Antibody Fv design against YbaQ

A helical glutamate on the target, the putative bacterial HTH-type transcriptional regulator YbaQ, sat between the two chains of the starting antibody Fv, beside a hydrophobic patch. All structures and binding effects described here were computed rather than measured, and they could be mistaken.

Target sequence: MKSLNIPAVPVHPGRILQEEFLTPLGITQTQLAKHISVPLRRVNEICRGRRSVSPQTAWLLSQAFGTTAQFWLNGQITYDLAVAKQENRIYDVGPIVKSTG

Starting design: VH: QVQLVQSGAEVKKPGSSVKVSCKASGYTDSDPLVNWVRQAPGQGLEYLGIISFAIGKTNYNEKFKGRVTITADKSTSTAYMELSSLRSEDTAVYYCARDVFSNYSLLVGKVVWGQGTMVTVSS VL: DVVMTQSPLSLPVTLGQPASISCRSSQSDLDDDGNVFFYWFQQRPGQSPRRLIYQTSKRASGVPDRFSGSGSGTDFTLKISRVEAEDVGVYYCMQTTPGSRTFGQGTKLEIK

This is the structural model for those sequences.
């Protein structure tokens, strides 16, 4: 069984969208926004890491680039967990159910 | 596991063209982005261009614009790079490379490289 | 055209000692937050390259924590805190700009 590795430094899925998809392919944020019929501001904020990728946006991106929707949402989940951990708010709470073994 | 297998070495005359293939096996889902890079003997890496299999979008290093054509065949998971008007300075190992977005988040995809294809341009 | 300049081009290092490789871009392609994302690649003798660092400072999967990347603007650095025999090879920086990717000329790391 594969463990979930939460990186110490969070990486927003919008940074991957910009750096690994848009920029290398020569696709502008405006072109993407028009293609998926969303406001440019939403694409810009996602790419800057200031807006989460919602499930609806994940489906749109999956169609635009031929990925799964889960690809984008898993990136968002990992980012959110990494941010929570980085904020030094990892709470040391024990299991709610104790075994008398 | 994802493997990229490239076509074999080629010897070409100046002025001709070469077409190198790059076939993925073991991992064929989503939209793999395929990059092409070359390395002349004893030299560094030089970027040629990229293609998205799912949408067919390409983008080329301007140095090679007009001479390089990158295509893809989704049914066979194979990318192609064709370089025309060959010169002796095009002698190099040509690599394909694909981002493999692993089973943990897209944050740390491995880049898988093909074994390389030696192209020698000589008269 | 973007030019990526690495220094040194040859880096002999004693086992267990630190190593540092610099990369300078001729152009800063900053995003709205002032970030320029650099990559570092390693090519061991006789092998294809592999990615070490993405987004300037983030280690790729399976890369030991002795590797670290840093930098901003046009100046970037790869550091190896303690060089091991398996680190022999050529190291390349790379920058992604709109519509292109540009590699540095490479730094050959050797054990002396």
């Amino acid at each position: 069984m594969k463990s979930l590795n939460i990186p110490a430094v969070p990486v927003h899925p919008g940074r991957i969208l910009q750096e690994e998809f848009l920029t290398p392919l020569g696709i502008t944020q405006t072109q993407l926004a028009k293609h998926i019929s969303v406001p440019l501001r939403r694409v810009n904020e996602i790419c800057r890491g200031r807006r989460s990728v919602s499930p609806q946006t994940a489906w749109l991106l999956s169609q635009a680039f031929g990925t799964t929707a889960q690809f984008w949402l898993n990136g968002q989940i990992t980012y959110d967990l990494a941010v929570a951990k980085q904020e030094n708010r990892i709470y040391d709470v024990g299991p709610i159910v104790k075994s008398t073994g | 596991q994802v493997q990229l297998v490239q076509s074999g070495a080629e010897v070409k005359k100046p002025g001709s063209s070469v077409k190198v293939s790059c076939k993925a096996s073991g991992y064929t889902d989503s939209d793999p982005l395929v990059n092409w890079v070359r390395q002349a003997p004893g030299q560094g890496l030089e970027y040629l261009g990229i293609i998205s299999f799912a949408i067919g979008k390409t983008n080329y290093n301007e140095k090679f614009k007009g001479r390089v054509t990158i295509t893809a065949d989704k049914s066979t998971s194979t990318a192609y790079m064709e370089l025309s008007s060959l010169r002796s300075e095009d002698t190099a190992v040509y690599y394909c490379a694909r981002d493999v977005f692993s089973n943990y988040s897209l944050l740390v995809g491995k880049v898988v490289w093909g074994q390389g294809t030696m192209v020698t341009v000589s008269s | 055209d973007v030019v990526m300049t690495q220094s040194p081009l040859s880096l002999p290092v004693t086992l267990g000692q630190p190593a540092s490789i610099s990369c300078r871009s001729s152009q800063s392609d900053l995003d709205d937050d002032g970030n320029v994302f650099f990559y570092w690649f390693q090519q061991r003798p006789g092998q294809s390259p592999r990615r070490l660092i993405y987004q300037t400072s983030k280690r790729a999967s399976g890369v030991p924590d002795r590797f670290s990347g840093s930098g901003s603007g046009t100046d970037f650095t790869l550091k190896i805190s303690r060089v091991e025999a398996e680190d022999v090879g050529v190291y390349y920086c790379m920058q992604t700009t709109p519509g292109s990717r540009t590699f540095g000329q490479g730094t050959k790391l050797e054990i002396k």

Binder residues are labelled VH or VL and numbered sequentially along each chain, and unlabelled residues belong to the target. Each step was made on, and compared with, the parent sequence, meaning the best design up to that point.

The first step, VL Phe37Asp, replaced a CDR-L1 ring that lay against Arg15 and Glu19. The predicted hold on the target was looser, and the replacement was dropped. The aspartate still touched Glu19 but lost Arg15, and a salt bridge from VL Asp33 to Arg50 disappeared. Trading a ring for a negative charge beside a glutamate probably cost packing and added repulsion.

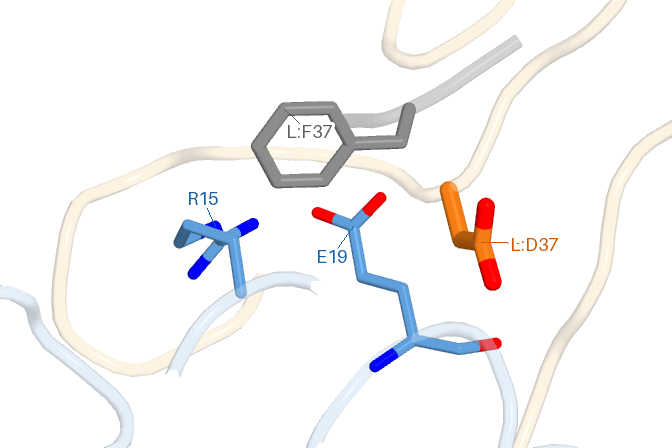
VL Phe37Asp beside Arg15 and Glu19, with the old side chain gray, the new one orange and target residues blue. Each close-up shows one of several predicted models, with close polar atoms joined by dashes; the text follows the consensus of the predictions, so the two can differ.

The next step paired VH Ala54Asn in CDR-H2 with VL Pro98Leu in CDR-L3. The alanine had grazed Phe65 and Gly66, and the proline Thr23. The computed binding verdict was favorable, and both entered the parent sequence. The asparagine hydrogen-bonded to the Gly66 backbone and the leucine rested on Gly26, while CDR-L1 gained some contacts and lost salt bridges to Arg15 and Arg50. Glycines leave their backbone accessible, which may have suited both side chains, but their contributions could not be separated.

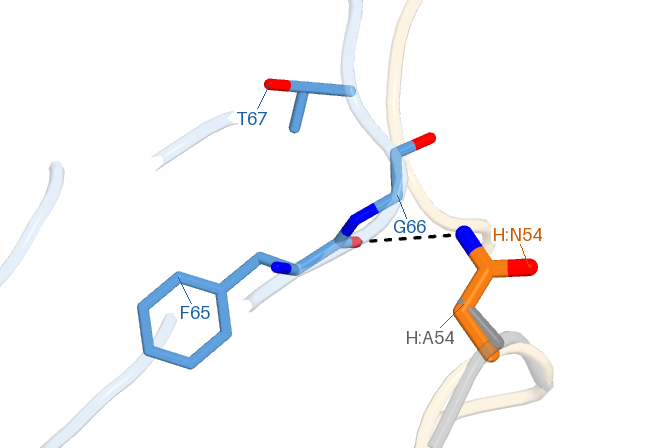
VH Ala54Asn near Phe65, Gly66 and Thr67.

VH Pro32Phe changed a CDR-H1 residue that had no consistent contact with the target. It was predicted to leave the interaction much as it was, and was not kept. The ring found no stable partner either, which probably explained the result.

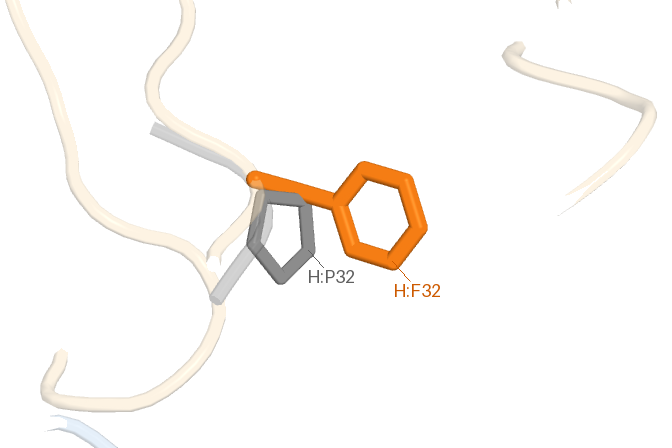
VH Pro32Phe, with no target residue near enough to draw.

In CDR-H3, VH Ser105Asp and VH Val108Pro replaced a serine without lasting contacts and a valine that touched Ile16. The modelled hold was neither tighter nor looser, so the parent sequence stood. The aspartate hydrogen-bonded to Asn5, while the proline only brushed Ile16 and Glu20. Small gains and losses may have cancelled.

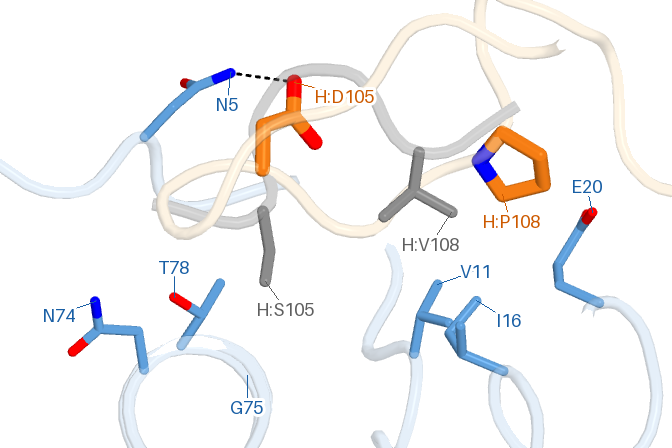
VH Ser105Asp and VH Val108Pro with target residues including Asn5, Ile16 and Glu20.

VH Ser52Leu replaced a CDR-H2 serine lying against Leu25. The predicted effect on binding was favorable, and the leucine was carried forward. It reached Phe21 and Phe65 as well as Leu25, and nearby VH Ile55 gained contact with Gly66. A larger, nonpolar side chain probably filled this hydrophobic patch better than a small hydroxyl-bearing one.

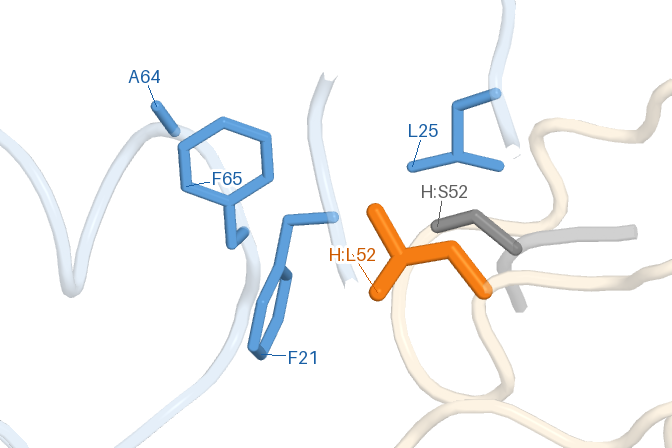
VH Ser52Leu among Phe21, Leu25, Ala64 and Phe65.

VH Ile55Asn came with VL Arg101Asn. The isoleucine had covered Phe65 and Gly66, and the arginine had touched Pro24 and formed a salt bridge with Glu20. The pair weakened the modelled interaction and was discarded. VH Asn55 made no steady contact, and VL Asn101 only skimmed Pro24. Lost hydrophobic packing, lost charge pairing or both could have been responsible.

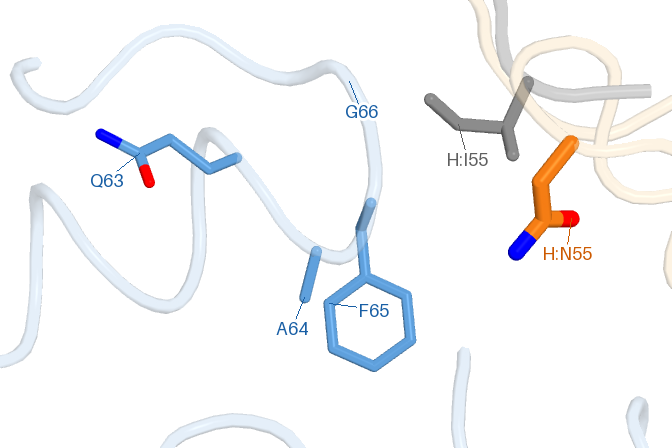
VH Ile55Asn near Gln63, Ala64, Phe65 and Gly66.

The following step combined VH Leu33Thr and VL Gln55His. The leucine had contacted Glu20, Phe21 and Leu25, and the glutamine had hydrogen-bonded to Glu19. The expected hold was about the same, and neither was adopted. The threonine retained only Phe21, and the histidine lightly touched Arg15 and Glu19. Contact gained between VH Val108 and Ile16 may have offset some of the loss.

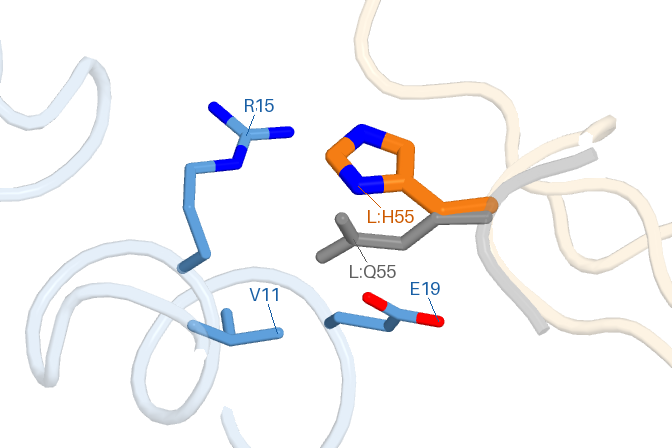
VL Gln55His near Val11, Arg15 and Glu19.

VH Pro32Phe was then tried with VH Asp99Asn. By now the proline touched Phe21 and Thr67, while the CDR-H3 aspartate sat close to the like-charged Glu20. The computed verdict on binding was favorable, and both joined the parent sequence. The phenylalanine added contact with Phe71, and the asparagine hydrogen-bonded to Glu20. A neutral amide plausibly relieved repulsion, but the ring may also have helped, since its earlier neutral result came on a different parent sequence.

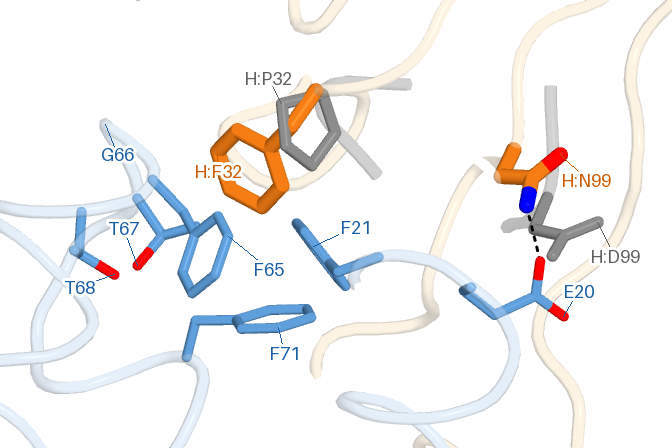
VH Pro32Phe and VH Asp99Asn with target residues including Glu20, Phe21, Thr67 and Phe71.

VH Phe32Leu and VH Phe101Leu replaced two rings, the first against Phe21, Thr67 and Phe71, the second against Ile16, Glu20 and Phe71. They left the predicted interaction essentially alone, and the phenylalanines stayed. VH Leu32 lost steady contact, while VH Leu101 lay against Phe21 and Phe71. Neither ring seemed indispensable, which hinted that VH Asn99 had mattered in the preceding step.

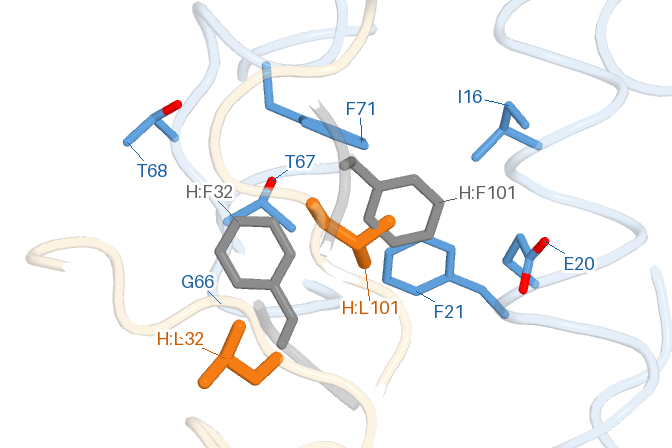
VH Phe32Leu and VH Phe101Leu with target residues including Ile16, Phe21, Thr67 and Phe71.

VL Phe37Tyr was paired with VL Lys58Met. The phenylalanine now spanned Arg15, Gln18, Glu19 and Thr23, and the lysine had no regular partner. The computed hold barely moved, and the parent sequence was retained. The tyrosine kept all but Arg15, and the methionine reached Val9. The conserved ring probably preserved most of the packing.

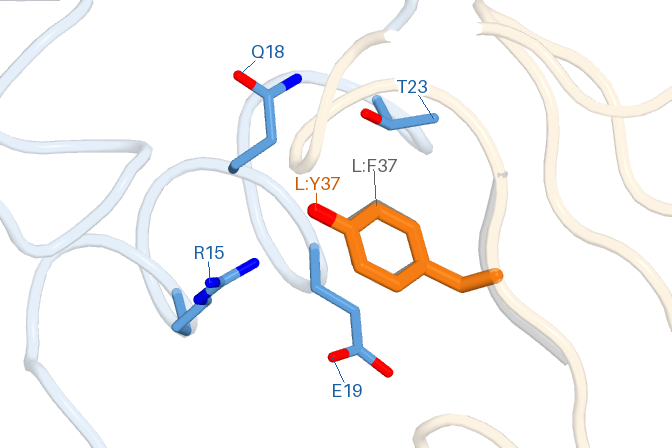
VL Phe37Tyr beside Arg15, Gln18, Glu19 and Thr23.

VL Tyr54Phe removed the hydroxyl from a framework residue that grazed Glu19. The predicted binding verdict was neutral, and the tyrosine stayed. The phenylalanine made only glancing contact with Val11 and Glu19, suggesting that the hydroxyl had contributed little.

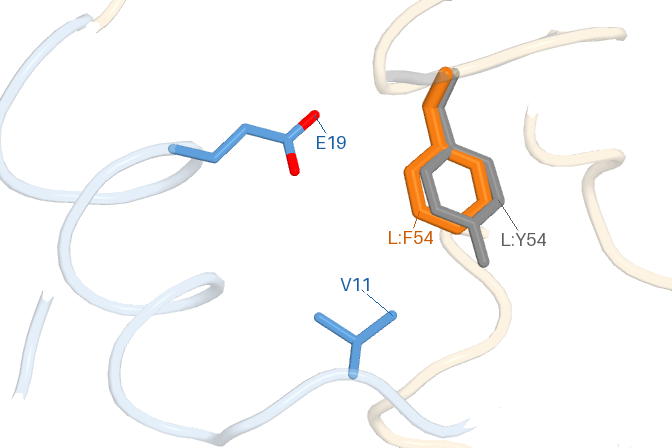
VL Tyr54Phe near Val11 and Glu19.

VL Phe37Tyr was next made alone, on the ring contacting Arg15, Gln18, Glu19 and Thr23. It left the modelled interaction about the same and was not kept. Again only the Arg15 contact was lost, so the aspartate's earlier penalty more likely came from its charge or missing ring than from losing Arg15.

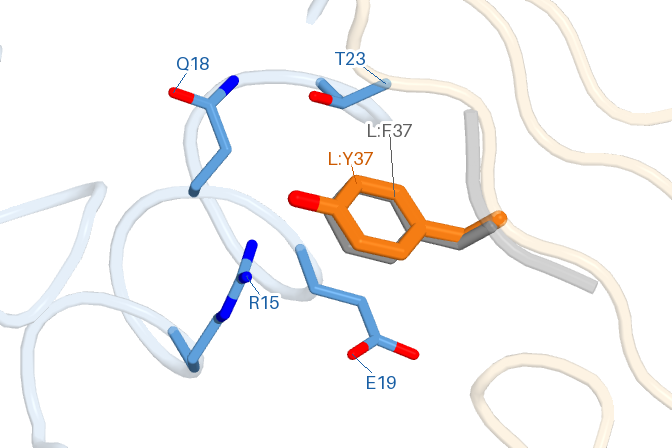
VL Phe37Tyr with Arg15, Gln18, Glu19 and Thr23.

VL Asp29Leu and VL Thr96Arg replaced an aspartate with no stable target contact and a CDR-L3 threonine resting on Thr23 and Pro24. The predicted hold loosened, and both were dropped. The leucine stayed off the target, while the arginine touched Pro24, formed a salt bridge with Glu20 and hydrogen-bonded to the Glu19 backbone. However, VL Asn35 lost Gln18, and VL Phe37 lost Arg15 and Thr23. Either the bulky arginine or the replacement within CDR-L1 may have disturbed that loop.

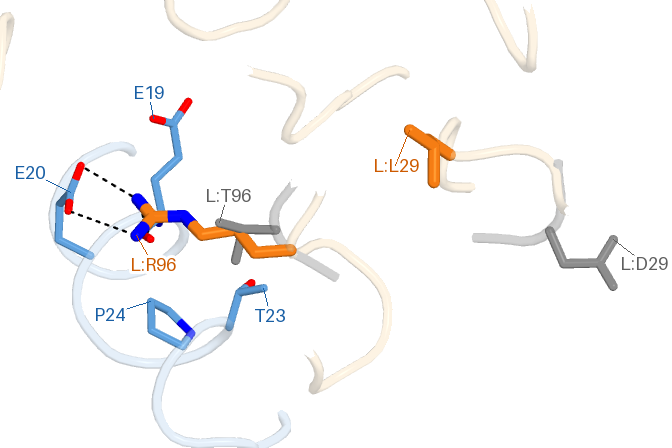
VL Asp29Leu and VL Thr96Arg with Glu19, Glu20, Thr23 and Pro24.

VH Leu52Trp enlarged the residue seated against Phe21, Leu25 and Phe65. The computed effect on binding was unfavorable, and the leucine remained. The tryptophan kept those partners, added Thr67 and hydrogen-bonded to the Phe65 backbone, but VH Phe32 lost Phe21 and Thr67, and VH Ile55 lost Gly66. The indole probably crowded its neighbors in a space that serine underfilled and leucine fitted.

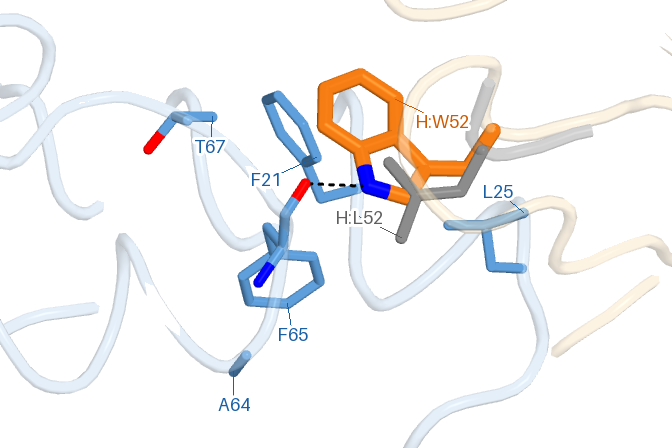
VH Leu52Trp among Phe21, Leu25, Ala64, Phe65 and Thr67.

VH Tyr104Thr and VL Asn35Gln changed residues touching Lys2 and Gln18, respectively. The pair made little difference to the predicted interaction and was not adopted. The threonine merely brushed Thr78, while the glutamine kept Gln18 and hydrogen-bonded to Arg15. These contacts may have balanced or counted for little.

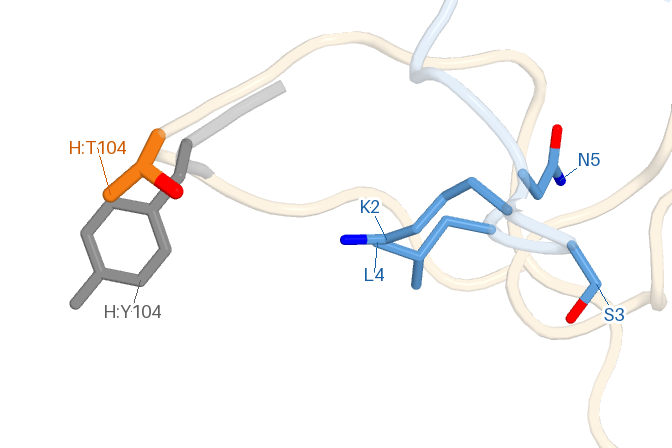
VH Tyr104Thr near Lys2, Ser3, Leu4 and Asn5.

VH Leu107Ala shortened a CDR-H3 side chain that lay on Pro7. The modelled hold was neither tighter nor looser, and the parent sequence stood. The alanine touched Val11 instead, suggesting that the target's N-terminal stretch did not require a large side chain here.

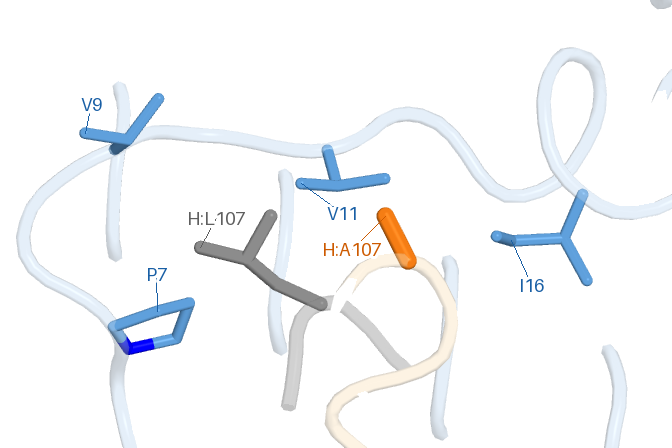
VH Leu107Ala near Pro7, Val9, Val11 and Ile16.

VL Asn35Phe was combined with VL Phe37Tyr. The asparagine had touched Gln18, and the old ring Arg15, Gln18, Glu19 and Thr23. The expected binding verdict was neutral, and neither was kept. VL Phe35 held Gln18 and reached Arg48, while the tyrosine again gave up Arg15. The added aromatic surface apparently brought no net benefit.

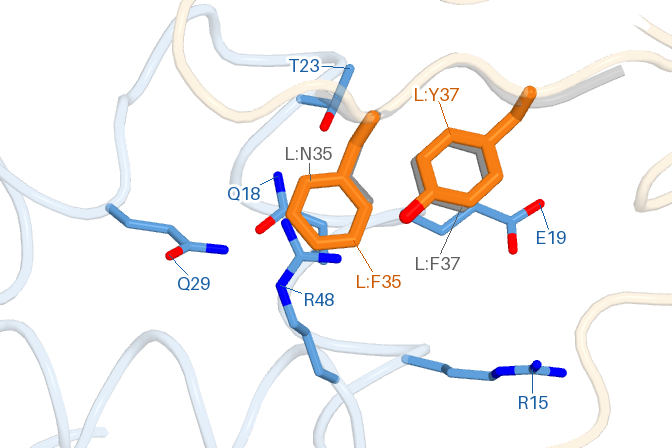
VL Asn35Phe and VL Phe37Tyr with target residues including Arg15, Gln18, Glu19 and Arg48.

The best design overall carried VH Pro32Phe, VH Ser52Leu, VH Ala54Asn, VH Asp99Asn and VL Pro98Leu. It was predicted to bind far better than the starting design, and its interface was modelled with confidence.

Final design: VH: QVQLVQSGAEVKKPGSSVKVSCKASGYTDSDFLVNWVRQAPGQGLEYLGIILFNIGKTNYNEKFKGRVTITADKSTSTAYMELSSLRSEDTAVYYCARNVFSNYSLLVGKVVWGQGTMVTVSS VL: DVVMTQSPLSLPVTLGQPASISCRSSQSDLDDDGNVFFYWFQQRPGQSPRRLIYQTSKRASGVPDRFSGSGSGTDFTLKISRVEAEDVGVYYCMQTTLGSRTFGQGTKLEIK

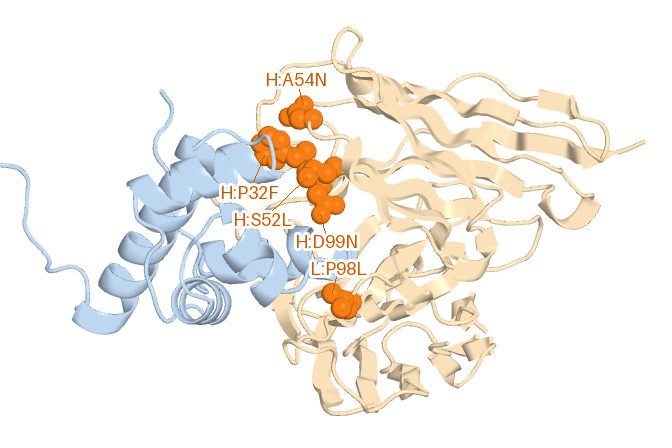
The final complex, with the target pale blue, the binder pale orange and side chains that differ from the start as orange spheres.

The predictions favored a binder that covered the Phe21, Leu25 and Phe65 patch with a medium-sized hydrophobic residue at VH 52, where leucine gave the only gain traced to a single replacement. Nonpolar VH Phe32, VH Ile55, VH Phe101 and VH Leu106 extended that cover toward Gly66, Phe71 and Ile16. As pairs, the predictions also favored VH Asn54 and VL Leu98 against the loop glycines, and VH Phe32 together with a neutral hydrogen-bonding residue at VH 99, facing Glu20. On the acidic helix, either phenylalanine or tyrosine suited VL 37, while VL Tyr39 and VL Gln55 hydrogen-bonded to Glu19 and VL Arg51 paired with Glu20.

The predictions argued against negative charge beside Glu19 or Glu20, tryptophan at VH 52, asparagines at VH 55 and VL 101 together, and VL Arg96 combined with VL Leu29. They favored side chains that matched the local charge and space, since extra contacts at one position could come with losses at its neighbors.